The target is a pentatricopeptide repeat-containing protein from the PACMAD clade of grasses, possibly just one domain of it. The site is a mostly helical surface that mixes hydrophobic side chains with polar and charged ones.

Target sequence: MDLFAAITAHGLVPNVVTYRLMMENLIQEGLLDEFDNLFLSMEKSGCTPNSYMLNGIVRSLLGGGEIMRAGAYLSKIDEMNFSLEASTTSLLISLFSREEYKNHAKSLPEKYHFFYEVN

The starting design, a 94-residue minibinder: MSFSEVLPMLIEALNAYVEVREEEEEGGGSEESDEIMKEIISEIRFLLRSLSPEDLRKFARILRRLLEQLEEEGDEDNDVMIEAVRSILSIIDS

The predicted pose of the binder on its target:
Amino acid sequence: MDLFAAITAHGLVPNVVTYRLMMENLIQEGLLDEFDNLFLSMEKSGCTPNSYMLNGIVRSLLGGGEIMRAGAYLSKIDEMNFSLEASTTSLLISLFSREEYKNHAKSLPEKYHFFYEVN
Amino acid sequence: MSFSEVLPMLIEALNAYVEVREEEEEGGGSEESDEIMKEIISEIRFLLRSLSPEDLRKFARILRRLLEQLEEEGDEDNDVMIEAVRSILSIIDS
């Protein structure tokens, strides 16, 4: 690891929008290992996720059927004291109103079990 | 190297590209910024060549989608990122 690593360590201001869009695209392509590694790399570089990014990740994972991964990022939203965006809440309600997904709701953080209890 | 290992390095190189270009636009270019940009481009070329043809095609597809999304947002703050993504696509297509 050479001159390039020194350059990136010195001057990078992480572009949160680019990370968000890239991660959402990786999820859409089914490149989940690549998504996981990019998220970890972003955090190691000192870029902390914001509420907008985490909500986008959750919606993308839910849209791709990745309920357990989405649950992990819902937990991170809760840990950071962020709120769900209305579109994220609507997606959760829509998804878990369907009988085949109700068992998957148990993989979500407990505070989000409201969605299947309401039905 | 695997795509999952190379991709974060490519994204960091992309961010470095943007930082140098934004600094050049705000404070003007210099011989130092030109040399740093050359090193960034060289690293991008090296990383891209380490990818399999299949992974390179995946990355190009993702970059084209990213480009479309950035252009749809219409935010002037994205102009340098759009330039950077187009530059990488040009390298891939060459």
């Amino acid at each position: 690891m050479d001159l390039f690593a020194a350059i990136t360590a010195h001057g990078l201001v992480p572009n949160v929008v680019t990370y968000r869009l890239m991660m959402e695209n990786l999820i859409q392509e089914g490149l989940l290992d690549e998504f996981d590694n990019l998220f970890l790399s972003m955090e190691k570089s000192g870029c902390t996720p914001n509420s907008y990014m985490l909500n986008g990740i959750v919606r993308s994972l839910l849209g791709g059927g990745e309920i357990m991964r989405a649950g992990a990022y819902l937990s991170k939203i809760d840990e950071m004291n962020f709120s769900l965006e209305a579109s994220t809440t609507s997606l959760l309600i829509s998804l878990f109103s369907r009988e085949e997904y109700k068992n998957h709701a148990k993989s979500l953080p407990e505070k989000y079990h409201f969605f299947y209890e309401v039905n | 190297m695997s795509f999952s290992e190379v991709l974060p390095m490519l994204i960091e190189a992309l961010n470095a590209y943007v930082e140098v270009r934004e600094e050049e636009e705000e404070g003007g270019g210099s011989e130092e910024s030109d040399e740093i940009m050359k090193e960034i481009i060289s690293e991008i070329r090296f990383l891209l060549r380490s990818l399999s043809p299949e992974d390179l095609r995946k990355f190009a597809r993702i970059l084209r989608r990213l480009l479309e999304q950035l252009e749809e947002e219409g935010d002037e703050d994205n102009d340098v990122m759009i330039e950077a993504v187009r530059s990488i696509l040009s390298i891939i297509d060459s």

All structures and binding outcomes here are computational predictions, and none has been measured experimentally. Edits always refer to the binder, and each mutant is built on and compared with the incumbent, meaning the best design so far.

The E39M+L66P mutant is predicted to bind less strongly than the start. Position 39 trades target L3 for target A6, while position 66, in helix 3, shifts from target L21 to M22 and N25. Elsewhere, despite some new contacts, the binder loses its Q69 hydrogen bond to target N25 and its E73 salt bridge to target R20. Proline may distort helix 3, though E39M could contribute too.

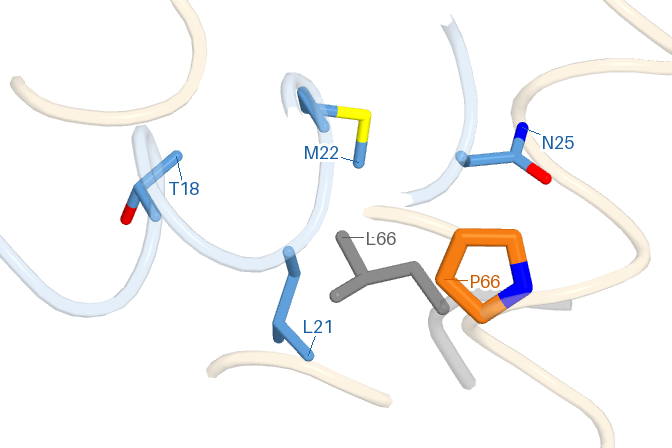
L66P beside target T18, L21, M22 and N25, with the old side chain gray, the new one orange and target residues blue. Throughout, dashed lines are the polar contacts of just the one model drawn; the description keeps to bonds found in a majority of the models.

The R61A+M81P change seems to hurt predicted binding. Binder R61 forms a salt bridge with target E29, and binder M81 rests against target N15 and T18. Neither replacement keeps a steady contact, and the proline may also strain helix 4. The cost can't be divided between them.

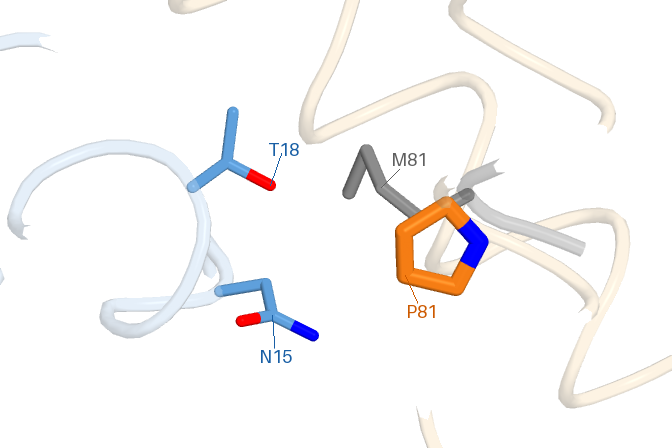
M81P with target N15 and T18.

When E12V+L14M+K58F+L63R is introduced, predicted binding is greatly weakened, and the binder can't be placed reliably. Valine cannot make the hydrogen bond from binder E12 to target S41. The other three positions only graze the target, so I'd also suspect the fold: L63R puts a charge where a leucine may be supporting the helical bundle.

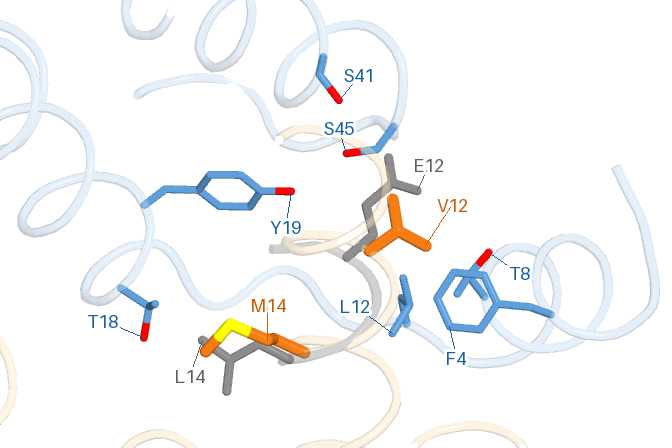
E12V and L14M overlaid on the earlier design's pose, near target residues including T18, Y19 and S41.

With N15L+F59Y, modeled engagement of the target wanes sharply, leaving no trustworthy binding mode. Binder N15 only brushes target L12, N15 and Y19, and binder F59 brushes target M22. Such light contacts don't explain the result, although a tyrosine hydroxyl could be awkward in a tightly packed spot.

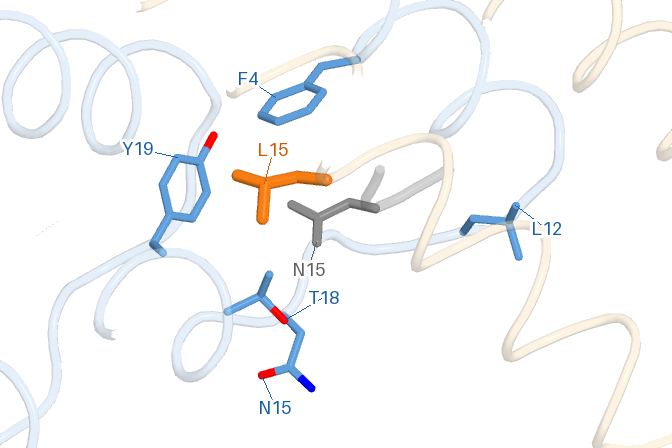
N15L among target F4, L12, N15, T18 and Y19.

Following E19M+K58W, the binder is expected to bind less tightly. Binder E19 lies against target L12 and V13 and hydrogen-bonds to the V13 backbone, whereas methionine keeps only the L12 contact. The tryptophan, replacing a lysine that skims target L31, leans on both E29 and L31. That extra surface may not repay the lost hydrogen bond, or may itself fit poorly.

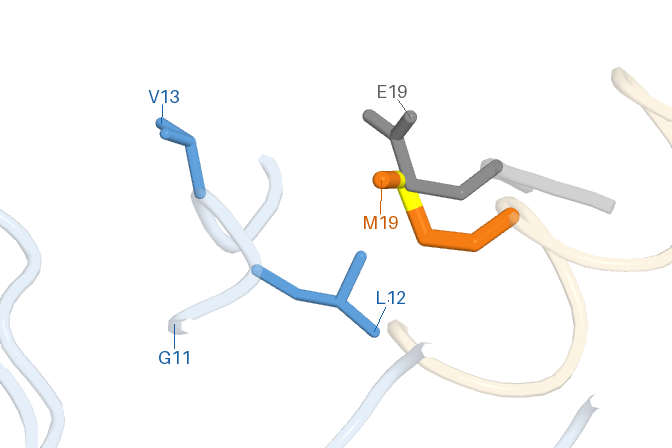
E19M next to target G11, L12 and V13.

The F3T mutant is predicted to bind less strongly, and its position on the target becomes uncertain. Binder F3, at the start of helix 1, lays its ring against target E34. A glutamate's carbon stem offers some nonpolar surface, and threonine is presumably too small and polar to cover it as well.

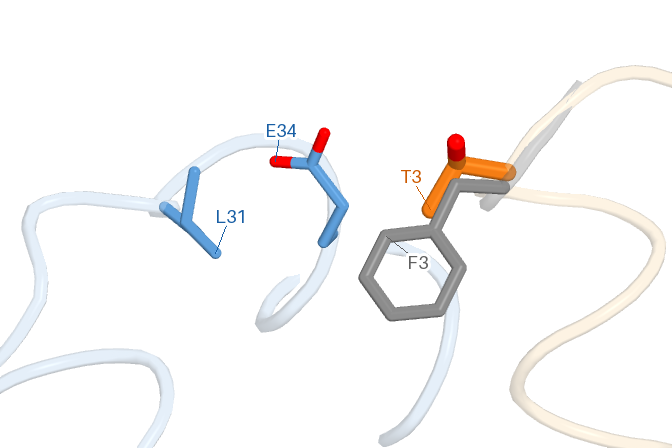
F3T with target L31 and E34.

The I62K change seems to hurt modeled binding badly, with no dependable complex emerging. Binder I62 sits in helix 3 against target M22. Lysine would bring a charge onto that hydrophobic side chain, and the likely cost of stripping its water suggests this position needs to stay nonpolar.

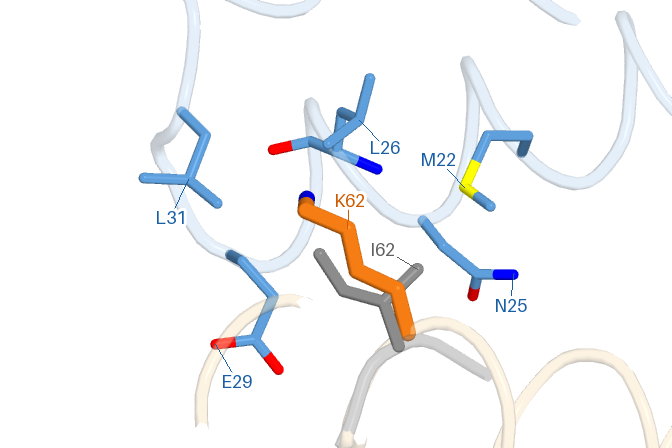
I62K overlaid on the earlier design's pose, with target M22, N25, L26, E29 and L31.

When S4A is introduced, predicted binding improves, and this mutant becomes the incumbent. The serine touches target E34 and hydrogen-bonds to target N37. Alanine touches both D33 and E34 on the target and bonds to N37 through its backbone, so the hydroxyl looks dispensable. Alanine's preference for helices may help as well. Binder L66 also picks up target M22, while L70's contact with target L21 and the E73 salt bridge drop out.

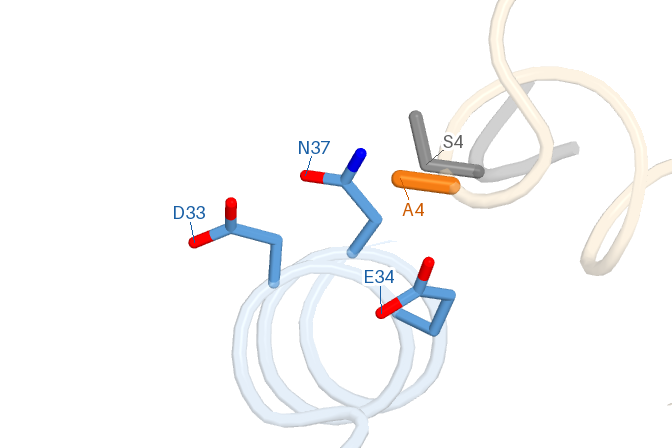
S4A beside target D33, E34 and N37.

With E19Y+E43W+L66H+Q69H, predicted engagement falls steeply and the model finds no convincing placement. Before the edits, binder E19 meets target L12, E43 meets target F4, L66 covers target L21 and M22, and Q69 touches target L21 while hydrogen-bonding to target N25. All four become rings. A polar histidine on the L21/M22 patch is a plausible problem, but so is general crowding.

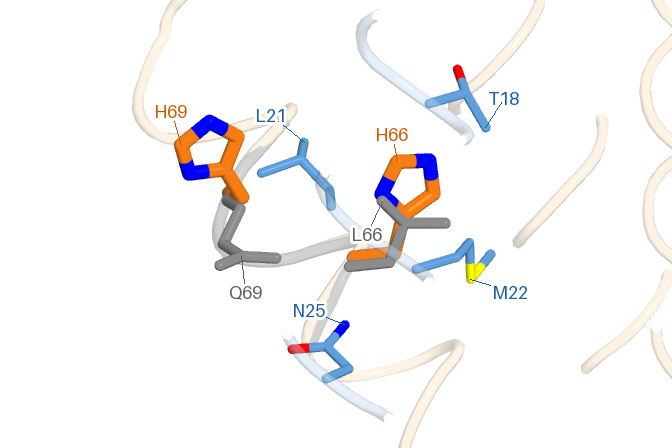
L66H and Q69H facing target T18, L21, M22 and N25.

Following R65L, the binder is expected to bind about as tightly as the incumbent, which stays. The arginine touches target N25 and forms a salt bridge with target E29. Leucine gives up the bridge but lies against both residues, and binder R61 and I62 add contacts nearby. Packing can apparently stand in for this particular charge pair.

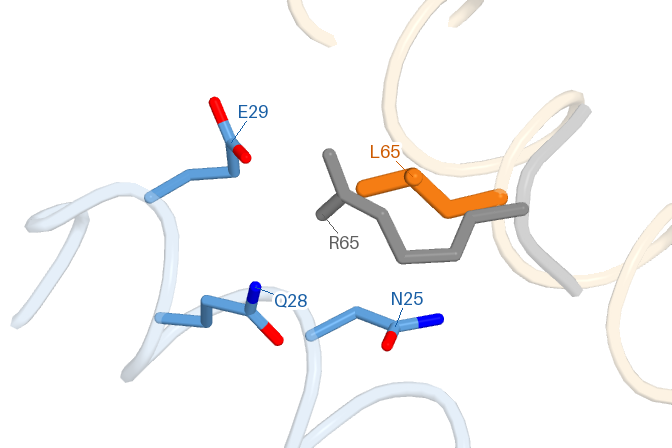
R65L with target N25, Q28 and E29.

The I11V+L66V mutant is predicted to bind more strongly, and it takes over as incumbent. Both side chains lose a carbon yet keep their partners: target Y19, M22 and L38 for position 11, and target L21 and M22 for position 66. Binder R65 gains a hydrogen bond to target N25, and the L70 contact and E73 salt bridge return, though binder A13 leaves target F4. Smaller hydrophobes may let the helices settle better, but neither edit is tested alone.

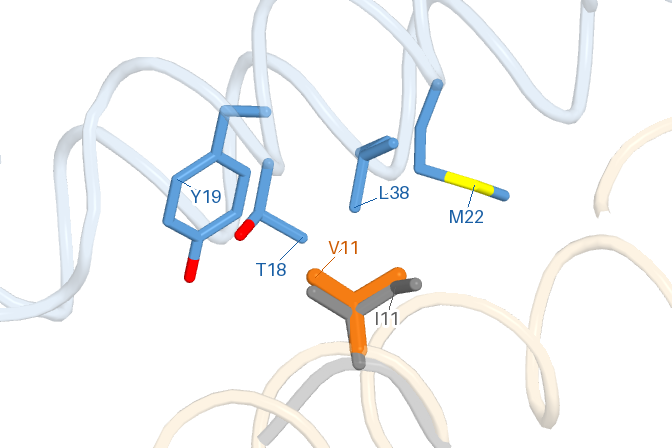
I11V against target T18, Y19, M22 and L38.

The A4Y+V11I+A16W+K58L change seems to do essentially nothing to predicted binding, so it isn't kept. Y4 retains the backbone bond to target N37 and touches target D33, E34 and N37, while W16 covers target F4 and I7, where alanine only grazes I7. Positions 11 and 58 keep their partners. Meanwhile the binder's E12 bond to target S41 and its Q69 contact with target L21 disappear, so gains and losses may cancel.

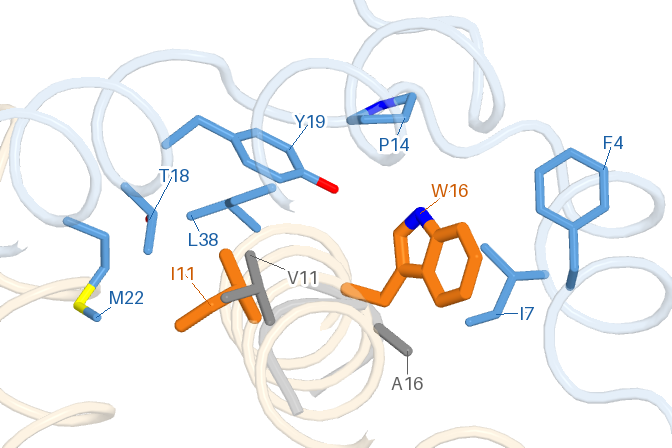
V11I and A16W with target residues including F4, I7, Y19, M22 and L38.

When N15M+E23A+I62V+M81L is introduced, modeled binding improves, giving a new incumbent. Binder position 15 swaps a hydrogen bond to target T18 for contact with the target's Y19 ring, a good partner for methionine. V62 moves from target M22 and L26 to N25, L26 and E29, and binder L63 takes up M22. L81 stays on target T18, and A23 makes no lasting contact where glutamate skims target L12. Binder F3 also reaches target L31. Better nonpolar fit is a reasonable reading, with the credit shared.

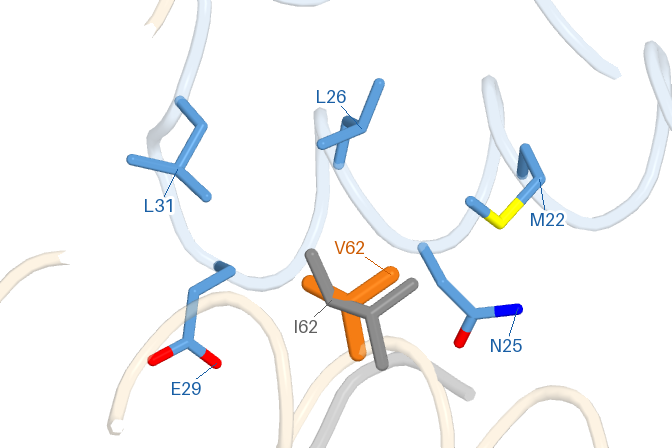
I62V among target M22, N25, L26, E29 and L31.

With A4R+L7K+I36L+K58R, computed engagement drops drastically and no reliable arrangement remains. I36L, next to target L3, and K58R, next to target L31, are conservative, while A4R puts a long side chain beside target D33 and E34. My main suspect is L7K, since binder L7 nestles among target L26, E34 and L38, and the two leucines would be poor company for a charge.

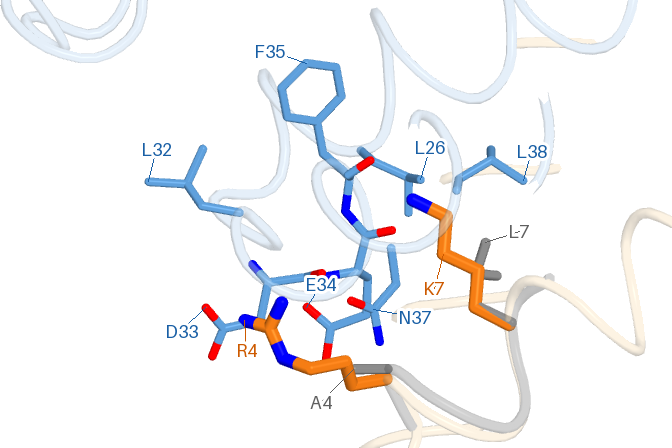
L7K and A4R overlaid on the earlier design's pose, near target residues including L26, D33, E34, N37 and L38.

Following E43M+R61E+R65E+N78R, the binder is expected to bind far less tightly, and its docking is unresolved. Binder R61 and R65 both form salt bridges to target E29, with R65 also hydrogen-bonding to target N25. Two glutamates there would turn attraction into repulsion, a harsher change than the neutral leucine tolerated at 65. Still, edits at E43, which touches target F4, and N78, which grazes target V17, could contribute.

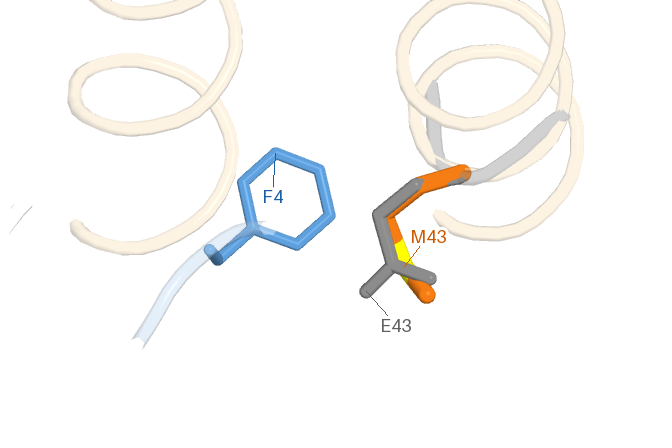
E43M overlaid on the earlier design's pose, with target F4.

The E32G+R65K mutant is predicted to bind about as strongly as the incumbent and doesn't replace it. Binder position 32 has no steady target contact either way. K65 keeps the salt bridge to target E29 but loses arginine's hydrogen bonds to target N25 and its contact with target Q28, and binder L63 lets go of target M22. As with R65L, arginine itself looks optional here.

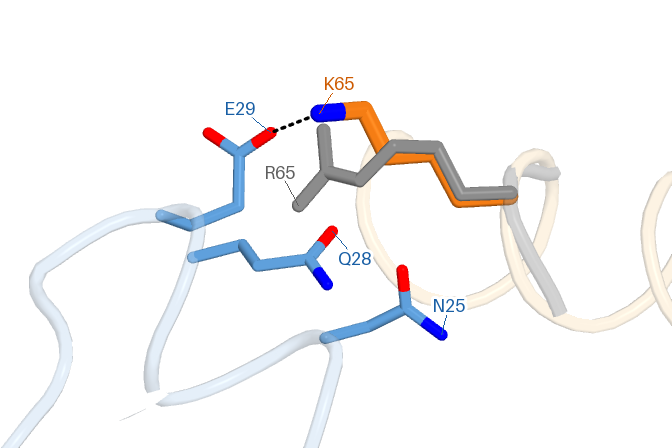
R65K beside target N25, Q28 and E29.

The F3N+V11E change seems to hurt predicted binding severely, leaving no credible pose. Binder F3 covers target L31 and E34, and V11 fits among target Y19, M22 and L38. Asparagine removes the ring, as F3T does, and glutamate would bury a charge in a hydrophobic pocket. Either could be damaging.

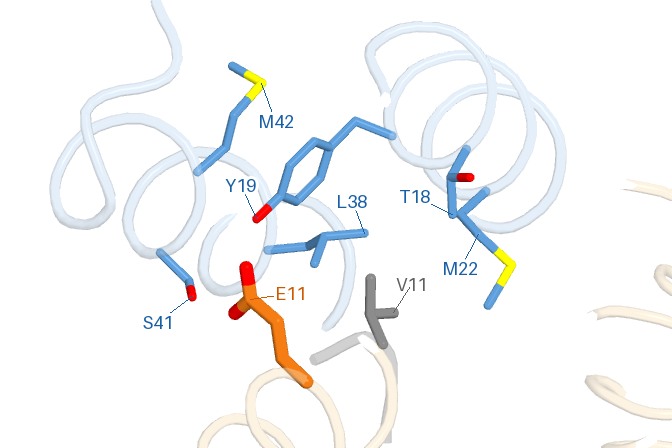
V11E overlaid on the earlier design's pose, with target T18, Y19, M22, L38, S41 and M42.

When A13K+E39Q is introduced, predicted binding is essentially unchanged, and the incumbent holds. Binder A13 touches target F4 and binder E39 touches target L3. Neither replacement maintains its contact, but binder I36 picks up target F4. This edge of the interface appears forgiving.

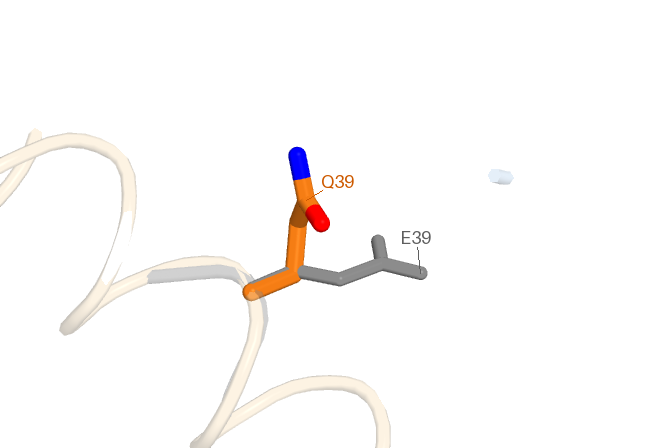
E39Q with the old binder laid onto the new pose, and no target residue close enough to draw.

The best design overall carries S4A+I11V+N15M+E23A+I62V+L66V+M81L. It is predicted to bind far better than the start, and its interface is modeled with confidence.

Final sequence: MSFAEVLPMLVEALMAYVEVREAEEEGGGSEESDEIMKEIISEIRFLLRSLSPEDLRKFARVLRRVLEQLEEEGDEDNDVLIEAVRSILSIIDS

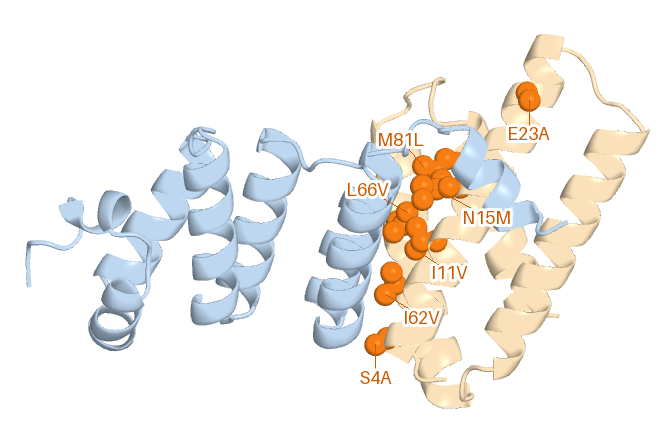
The final complex, with the target pale blue, the binder pale orange and side chains that differ from the start as orange spheres.

So what does this target want? The predictions favor a nonpolar center supplied by binder helices 1 and 3. On helix 1, that means F3 over target L31 and E34, L7 and P8 against target L38, a valine or isoleucine at 11 among target Y19, M22 and L38, and M15 on target Y19. Alanine does better than serine at 4, with the backbone supplying the bond to target N37. On helix 3, modest hydrophobes at 62, 63, 66 and 70 cover target L21, M22 and L26. The valines and M15 arrive in combinations, so their individual value is uncertain.

Around that center, the favored design pairs binder R61 and R65 with target E29, Q69 with target N25, and E73 with target R20. Position 65 also accepts leucine or lysine, and positions 13 and 39 look flexible.

The clearest things to avoid, each modeled alone, are lysine at 62 and threonine in place of the ring at 3. Combined edits also argue against charges at 7, 11 or 63, glutamates facing target E29, and prolines at 66 or 81. Adding large aromatic side chains brings no predicted gain in any mutant tried.